A glutamate on a helix of the cell division protein SepF, from Thermogymnomonas acidicola, is the most distinctive residue of this site: every CDR loop of the starting nanobody reaches it. All structures and binding effects described here are computed, not measured.

Target sequence: MPLFRRRGQEESQREPRRFIDLNDVKVEDEEERPVSYVRVAEVRRTDDLGRVRDLVHSGNIVIVDCTLVSSDEVVLKRIMDEMRIISRDANGDVAGLSKSLFVLTPQGIKIDRNKIRSQV

Starting nanobody: EVQLQASGGGLVQAGGSLRLSCAASGSVSGILSWAWYRQSPGKERELVAKSSDGSTTYADSVKGRFTISNDAAKNTVDLQMNSLKPEDTAVYYCNADVFYLEDLDFEIRDVWGQGTQVTVSS

Predicted starting complex, target first:
């Protein structure tokens, strides 16, 4: 059997053997990997949330850092409204950690509102 | 919940000065901006002065005469009113945009104090 070259062994072979070749593993797509990412996005205006939306819909957790605009109530409100839309459309969740830090989660990941507090 | 309490109004002669003060009390997660508005009888409420982090804005009719200032440690805002004119007679209101954070839920609310009367006699 010409397909079985090794083996000492192989000259008397009959039919081709089937085997699993580790080089034939077809898991190449990052979306297929068991690891989702946590990503950090600096956001200064609602246009910056387009990429955030794509990441959340692809199954990633995104931390939104609005530090540079967290004292601008008009811009911050627009960003907050858009984050709620992203969360709803993805069937995920959204929470605020501070006036400058927010977390968006994809479908299947909920944010527990019961904060784990430091013990004194 | 945040509550705003304004004080310092009263009766003053033209050319005089008053200092209005407004204090925030309650569960304050962050004040994003402070403003003073006024309303004269029969007129719409108008912006007098606004303080947002790093910036101040004044109505044209009060520029150079009024000064807004805030104290972040005390959660207060003041309006120093100099060279007062009879046209400045109004009820003055303090206003703040407040960031609320409760159980990781967030919002911004527009919060108003009670009015304080300023009367400028000629």
């Amino acid at each position: 059997m010409p397909l079985f070259r090794r083996r000492g062994q192989e000259e008397s072979q009959r039919e081709p053997r089937r085997f699993i070749d580790l080089n034939d593993v077809k898991v190449e797509d990052e979306e297929e990997r068991p690891v989702s990412y946590v990503r950090v996005a600096e956001v200064r205006r609602t246009d910056d949330l387009g990429r955030v939306r794509d990441l959340v819909h692809s199954g990633n957790i995104v931390i939104v850092d609005c530090t540079l605009v967290s004292s601008d109530e008009v811009v911050l409100k627009r960003i907050m409204d858009e984050m709620r839309i992203i969360s709803r459309d993805a069937n995920g969740d959204v929470a605020g950690l501070s006036k400058s830090l927010f977390v968006l989660t994809p479908q299947g990941i909920k944010i527990d509102r019961n904060k784990i507090r430091s013990q004194v | 919940e945040v509550q705003l309490q304004a004080s310092g109004g009263g009766l003053v002669q033209a050319g005089g000065s008053l200092r209005l003060s407004c204090a925030a009390s309650g569960s304050v997660s962050g004040i994003l901006s402070w403003a003073w508005y006024r309303q004269s009888p029969g007129k719409e409420r108008e912006l007098v002065a606004k303080s947002s982090d790093g910036s101040t804005t004044y109505a044209d009719s009060v520029k150079g005469r009024f000064t807004i200032s805030n104290d972040a440690a005390k959660n207060t805002v003041d309006l120093q009113m100099n060279s007062l004119k009879p046209e400045d007679t109004a009820v003055y209101y303090c206003n703040a945009d407040v960031f609320y954070l409760e159980d990781l839920d967030f919002e911004i609310r527009d919060v108003w104090g009670q009015g304080t009367q300023v009367t400028v006699s000629s």

Numbering is sequential along each chain, with no antibody scheme. The glutamate, target E73, forms a salt bridge with binder K50 and touches binder L32, S33 and D97. CDR3 also covers a largely hydrophobic surface between the target's helix and strands.

## Trial 1: Positions 99 and 105

The F99→W + D105→R variant is predicted to bind worse than the starting design, which remains the incumbent, the best so far. Binder F99 rests against target S98, K99 and F102, while binder D105 pairs with target R113. The variant has no reliable placement. Tryptophan may be too bulky, or arginine may repel the target's arginine.

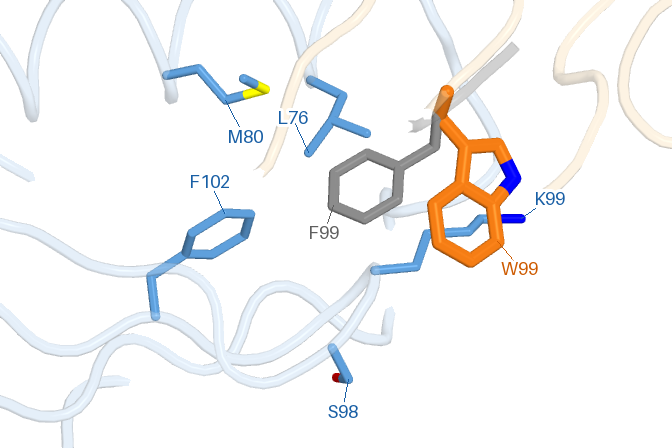
F99→W, with the old side chain gray, the new one orange, and target residues including S98, K99 and F102 blue. These views use one predicted model apiece and draw its polar contacts as dashes; only those that persist from model to model count as bonds in the text.

## Trial 2: Positions 33 and 105

Modelled with the target, S33→V + D105→G is seemingly a much weaker binder. Its position on SepF is uncertain. Valine removes a hydroxyl beside target E73, and glycine removes the charge that paired with target R113, so either could be costly.

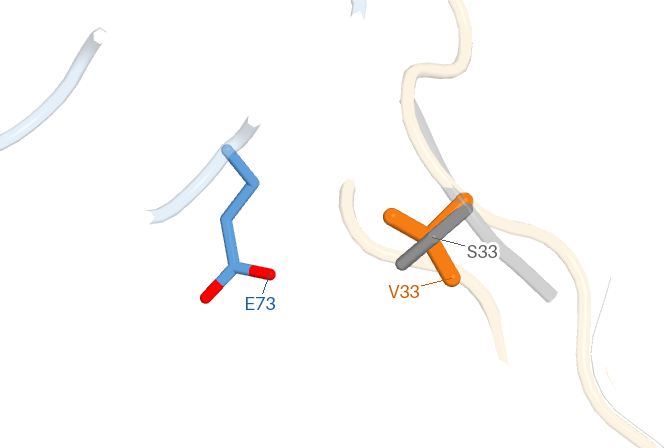
S33→V beside target E73.

## Trial 3: Positions 33 and 104

With S33→D + L104→N in place, the binder is predicted to fall far short of the incumbent. Binder L104 lies against target R113 and makes a backbone-to-backbone hydrogen bond with target G96. No dependable complex emerges, but asparagine may weaken that packing, and aspartate would put a like charge beside target E73.

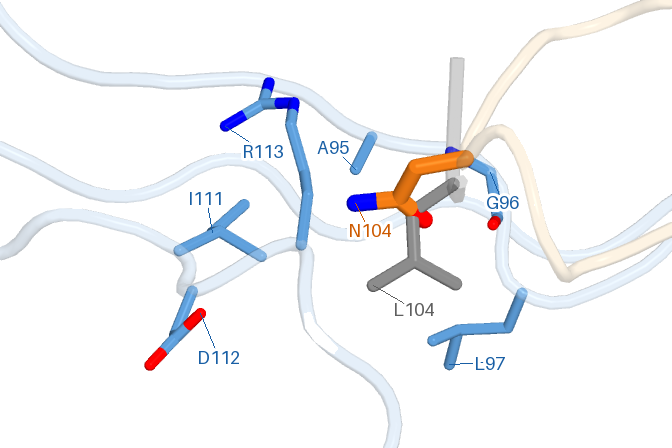
L104→N near target G96 and R113.

## Trial 4: Positions 104 and 106

L104→Q + F106→L makes predicted binding much worse. Binder F106 sits among target M80, R84, V94, A95, G96 and F102, spanning helix and strands. Leucine would plausibly underfill this space, although the variant cannot be placed reliably and glutamine may share the blame.

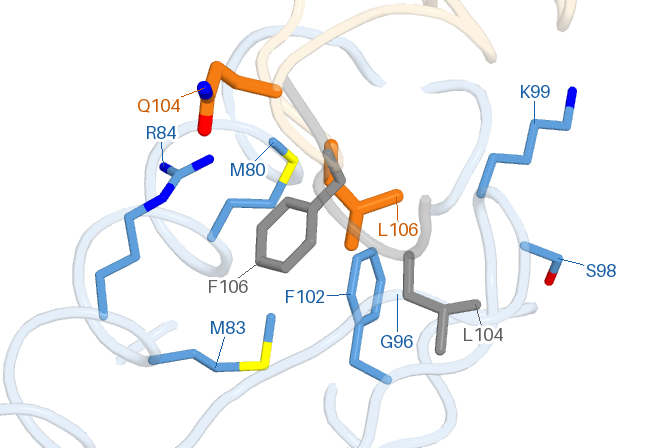
L104→Q + F106→L laid onto the earlier design's pose, with target M80, R84, G96 and F102.

## Trial 5: Positions 32 and 104

The computed outcome for L32→Y + L104→V, against the incumbent, is a large loss. The original leucines touch target E73 and R113 respectively, and the new contacts are uncertain. Tyrosine may crowd the start of the target helix, while the shorter valine may not reach the arginine.

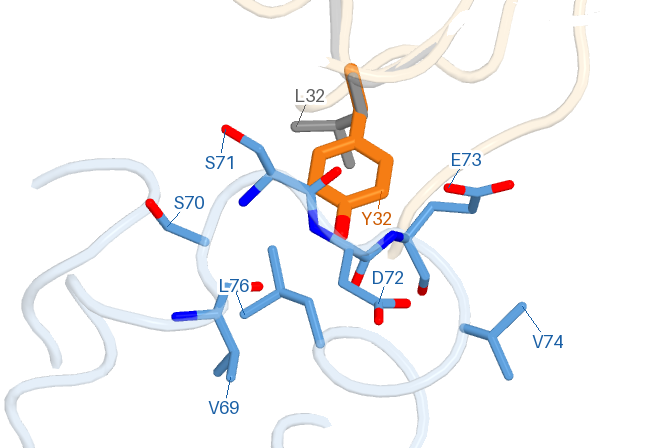
L32→Y laid onto the earlier design's pose, near target S71, D72 and E73.

## Trial 6: Positions 32 and 33

For L32→D + S33→Y, the predicted verdict is strongly unfavorable. Both original residues touch target E73, and the variant finds no convincing binding position. An added acid and a bulky ring probably suit the glutamate's surroundings poorly.

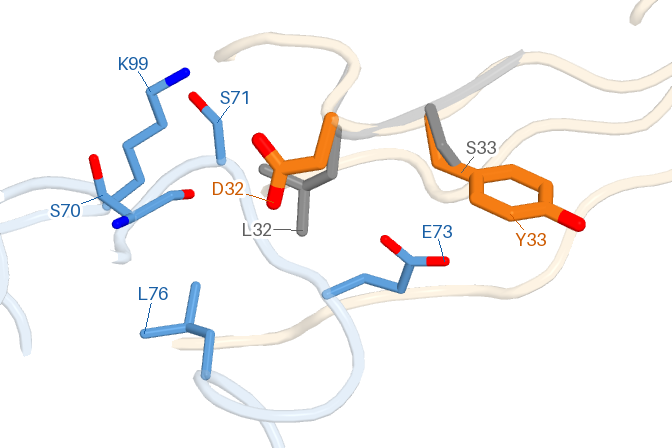
L32→D + S33→Y laid onto the earlier design's pose, near target S71, E73 and L76.

## Trial 7: Position 32

The L32→I variant is predicted to bind better and becomes the incumbent. Isoleucine keeps the contact with target E73 and adds target S71, while binder L104 picks up target A95. Leucine and isoleucine are alike in size and hydrophobicity, so the gain probably comes from shape, with branching nearer the backbone fitting this spot better.

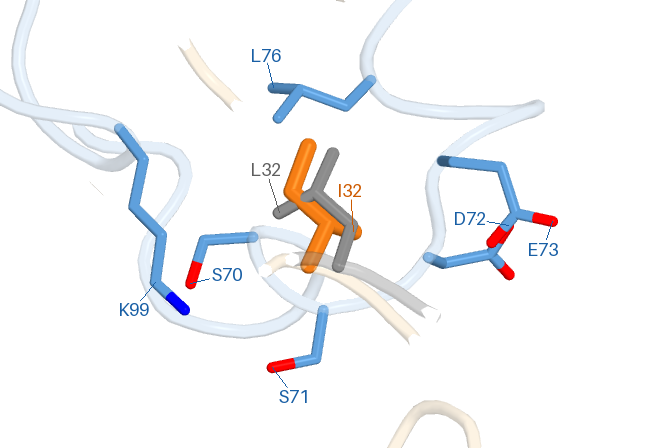
L32→I beside target S71, D72 and E73.

## Trial 8: Positions 29 and 55

In the modelled complex, S29→D + S55→R is seemingly a stronger binder, and both substitutions carry forward. Neither serine had a lasting target contact, nor does the new D29. Binder R55, in CDR2, forms a salt bridge with target D72. Binder D53 also gains contact with that aspartate, and binder D97 pairs with target K77. Better charge pairing is a plausible cause, though neither substitution is tested alone.

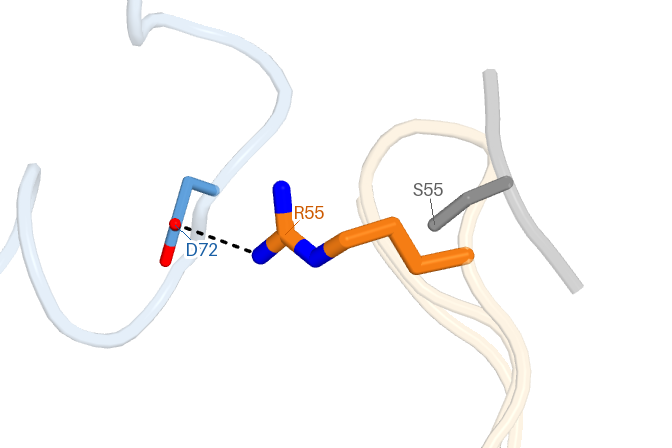
S55→R beside target D72.

## Trial 9: Positions 33 and 99

With S33→Y + F99→V, the binder is expected to underperform the incumbent by a wide margin. Binder S33 hydrogen-bonds to target E73, whereas tyrosine only leans on it. Valine touches target M80 and K99 but gives up the ring's contacts with target S98 and F102. Binder I31 gains a backbone hydrogen bond to target K99, yet CDR2 loses hydrogen bonds to target S71 and E73, suggesting that the disturbance spreads.

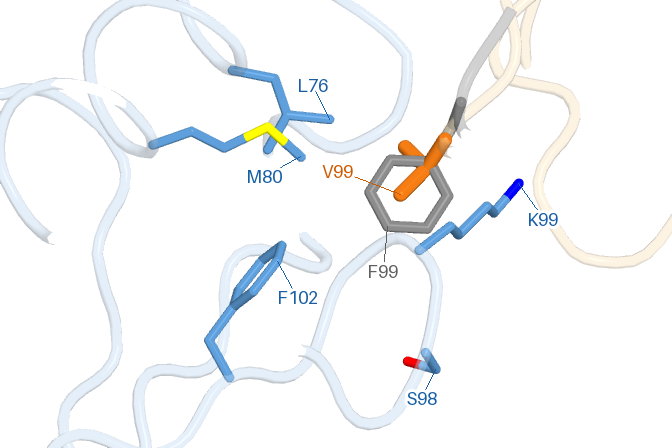
F99→V among target M80, S98, K99 and F102.

## Trial 10: Position 103

D103→N makes no appreciable difference to predicted binding, and the incumbent stays. This CDR3 aspartate only grazes target R113 and R117, and asparagine still brushes the former. Its charge seems to contribute little despite the nearby arginines.

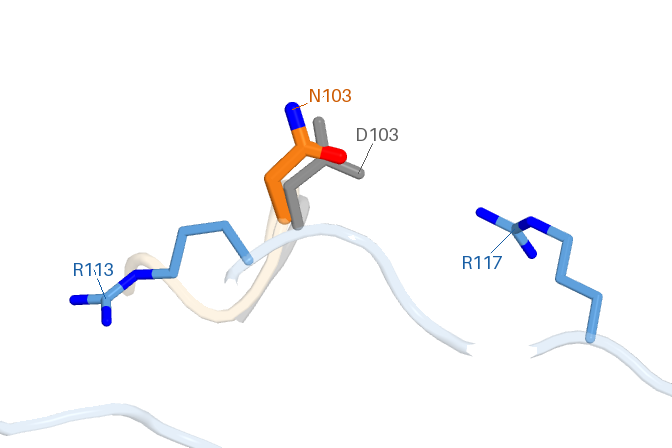
D103→N near target R113 and R117.

## Trial 11: Position 99

Relative to the incumbent, the computed result for F99→E is a large loss. The variant has no well-defined position on the target. Although target K99 offers a positive charge nearby, glutamate apparently cannot replace the ring's packing against target S98, K99 and F102. Here the loss belongs to a single substitution.

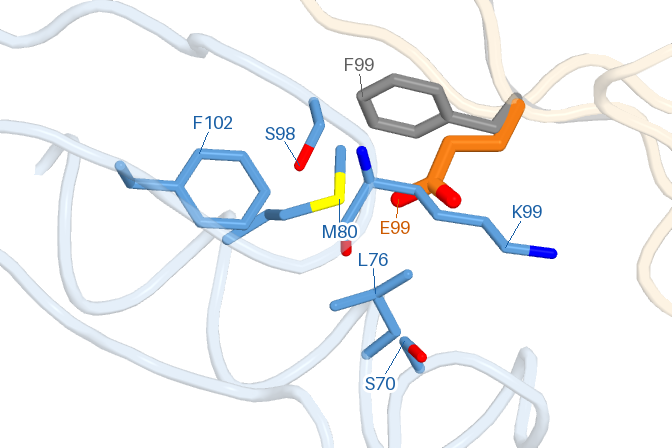
F99→E laid onto the earlier design's pose, with target S98, K99 and F102.

## Trial 12: Positions 104 and 106

For L104→I + F106→W, the prediction is strongly unfavorable. No trustworthy complex is available to inspect. Tryptophan may overfill the space between target M80 and the strands, or isoleucine's branching may disturb the backbone pairing with target G96.

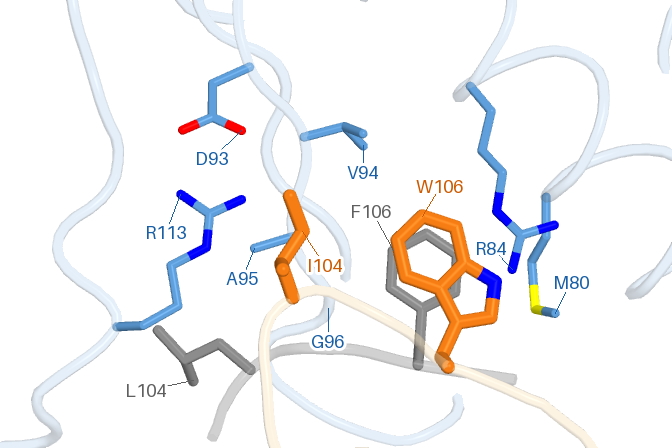
L104→I + F106→W with target M80, R84, G96 and R113.

## Trial 13: Positions 53 and 97

The D53→N + D97→H variant is a keeper, predicted to bind better, and becomes the incumbent. Binder D53 sat close to target D72, and binder D97 close to target E73, acid against acid. Asparagine keeps the backbone hydrogen bond with target S71 and adds another bond to it, while histidine stays against target E73. Binder I31 gains a backbone hydrogen bond to target K99.

The salt bridges from binder D97 to target K77 and from binder R55 to target D72 both disappear. Relief of repulsion may outweigh them, though the credit cannot be divided between the substitutions.

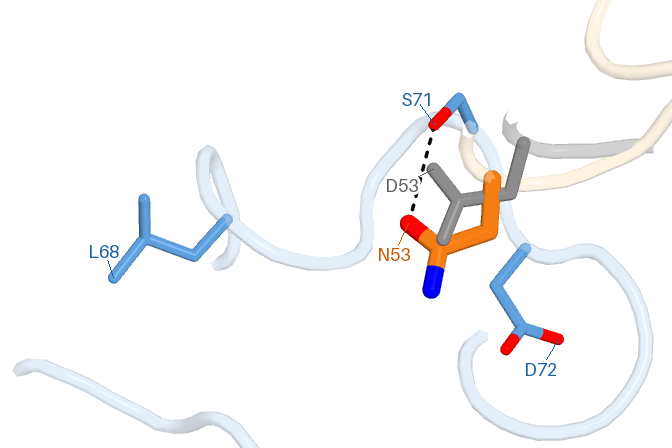
D53→N beside target L68, S71 and D72.

## Trial 14: Positions 34 and 103

As modelled, W34→M + D103→N is seemingly no different as a binder and is not retained. Binder position 34 has no consistent target contact with either side chain. Position 103 trades a backbone hydrogen bond to target R113 for a glancing touch. Target E73 gains a hydrogen bond from binder H97 and loses one from binder S52, and binder N53 loses its backbone pairing with target S71. These shifts may roughly cancel.

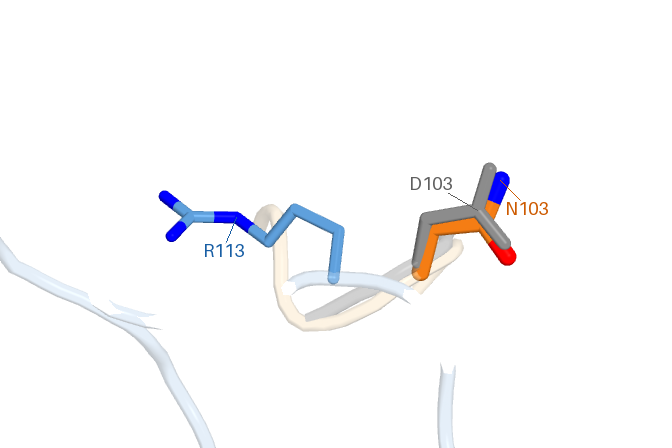
D103→N beside target R113.

## Trial 15: Positions 32 and 106

Carrying I32→R + F106→Y, the binder is predicted to trail far behind the incumbent. Its binding position is unresolved. Arginine may be too long for isoleucine's seat against target S71, D72 and E73, despite its complementary charge. Tyrosine may push a hydroxyl into the nonpolar surroundings of target M80 and V94.

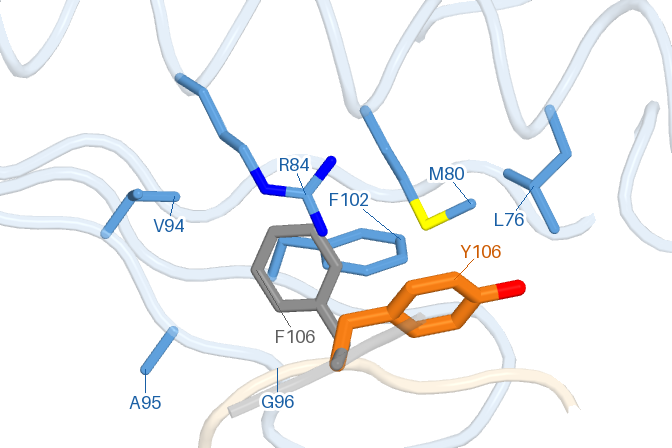
F106→Y among target M80, R84, V94 and F102.

## Trial 16: Positions 31 and 104

I31→Q + L104→E makes computed binding much worse. The backbone hydrogen bonds to target K99 and G96 both survive. Glutamate exchanges leucine's packing against target R113 for a salt bridge with target K115, and binder S52 loses its hydrogen bond to target E73. These contacts do not readily explain so large a drop.

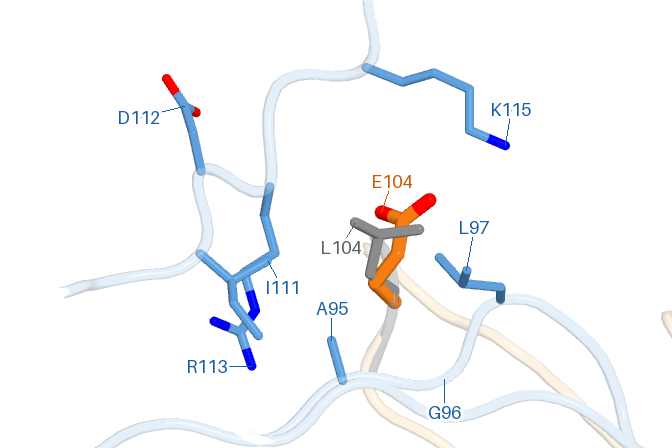
L104→E near target G96, R113 and K115.

## Trial 17: Positions 103 and 110

The predicted outcome for D103→N + D110→N is a wash, so the incumbent stands. Binder position 103 keeps its backbone hydrogen bond to target R113, and position 110 has no persistent target contact before or after. Both charges appear dispensable.

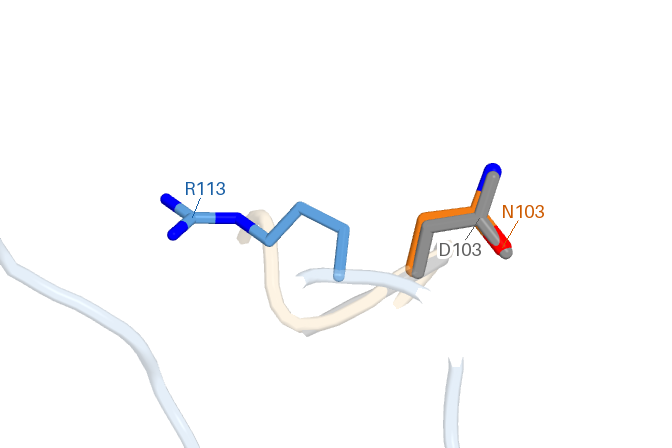
D103→N next to target R113.

## Trial 18: Positions 32 and 108

For I32→N + I108→V, the computed verdict is strongly unfavorable. Asparagine leaves target S71, D72 and E73 and only skims target L76 and K99. Binder I108 lay along target L76, K77 and M80, but valine reaches only the methionine. Binder N53 also loses its backbone bond with target S71. Thinner packing along the helix is a likely cause.

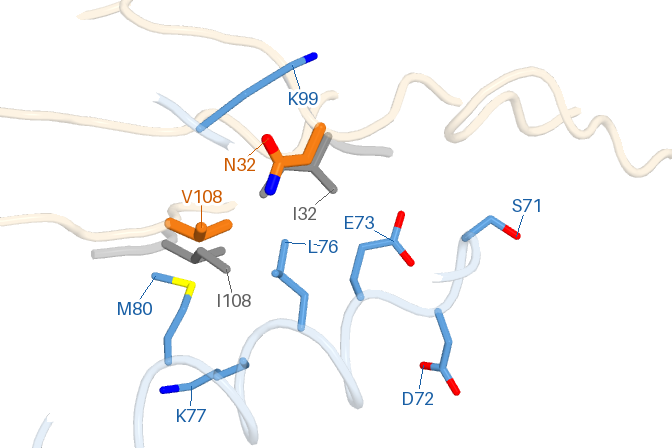
I32→N + I108→V with target S71, E73, L76, K77 and M80.

## The final design

The overall best is the trial 13 design, carrying S29→D + L32→I + D53→N + S55→R + D97→H. It is predicted to bind far better than the start, and its interface is modelled with confidence.

Final sequence: EVQLQASGGGLVQAGGSLRLSCAASGSVDGIISWAWYRQSPGKERELVAKSSNGRTTYADSVKGRFTISNDAAKNTVDLQMNSLKPEDTAVYYCNAHVFYLEDLDFEIRDVWGQGTQVTVSS

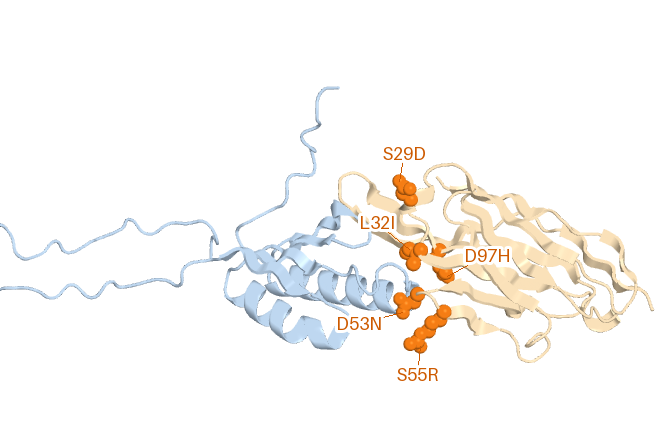
The final complex, with the target pale blue, the binder pale orange and side chains that differ from the start as orange spheres.

## What this target wants

Around target S71, D72 and E73, the predictions favor a close fit and polar partners without negative charge. On the binder, that means isoleucine at 32, small hydrogen-bonding serines at 33 and 52, and lysine at 50. The N53 and H97 pair is preferred to aspartates. Binder R55 arrives with D29 in a predicted gain, but its salt bridge does not persist.

Across the target's helix and strands, the predictions favor a hydrophobic CDR3: phenylalanines at binder 99 and 106, leucine at 104 with its backbone paired to target G96, and isoleucine at 108. Binder D105 supplies the salt bridge to target R113. Among these positions only 99 is tested alone, so the others rest on paired substitutions and modelled contacts.

The predictions disfavor acids facing target D72 and E73, bulky residues at binder 32 or 33, and resized or polar replacements for the hydrophobic CDR3 residues. Neutralizing binder D103 and D110 is expected to change little.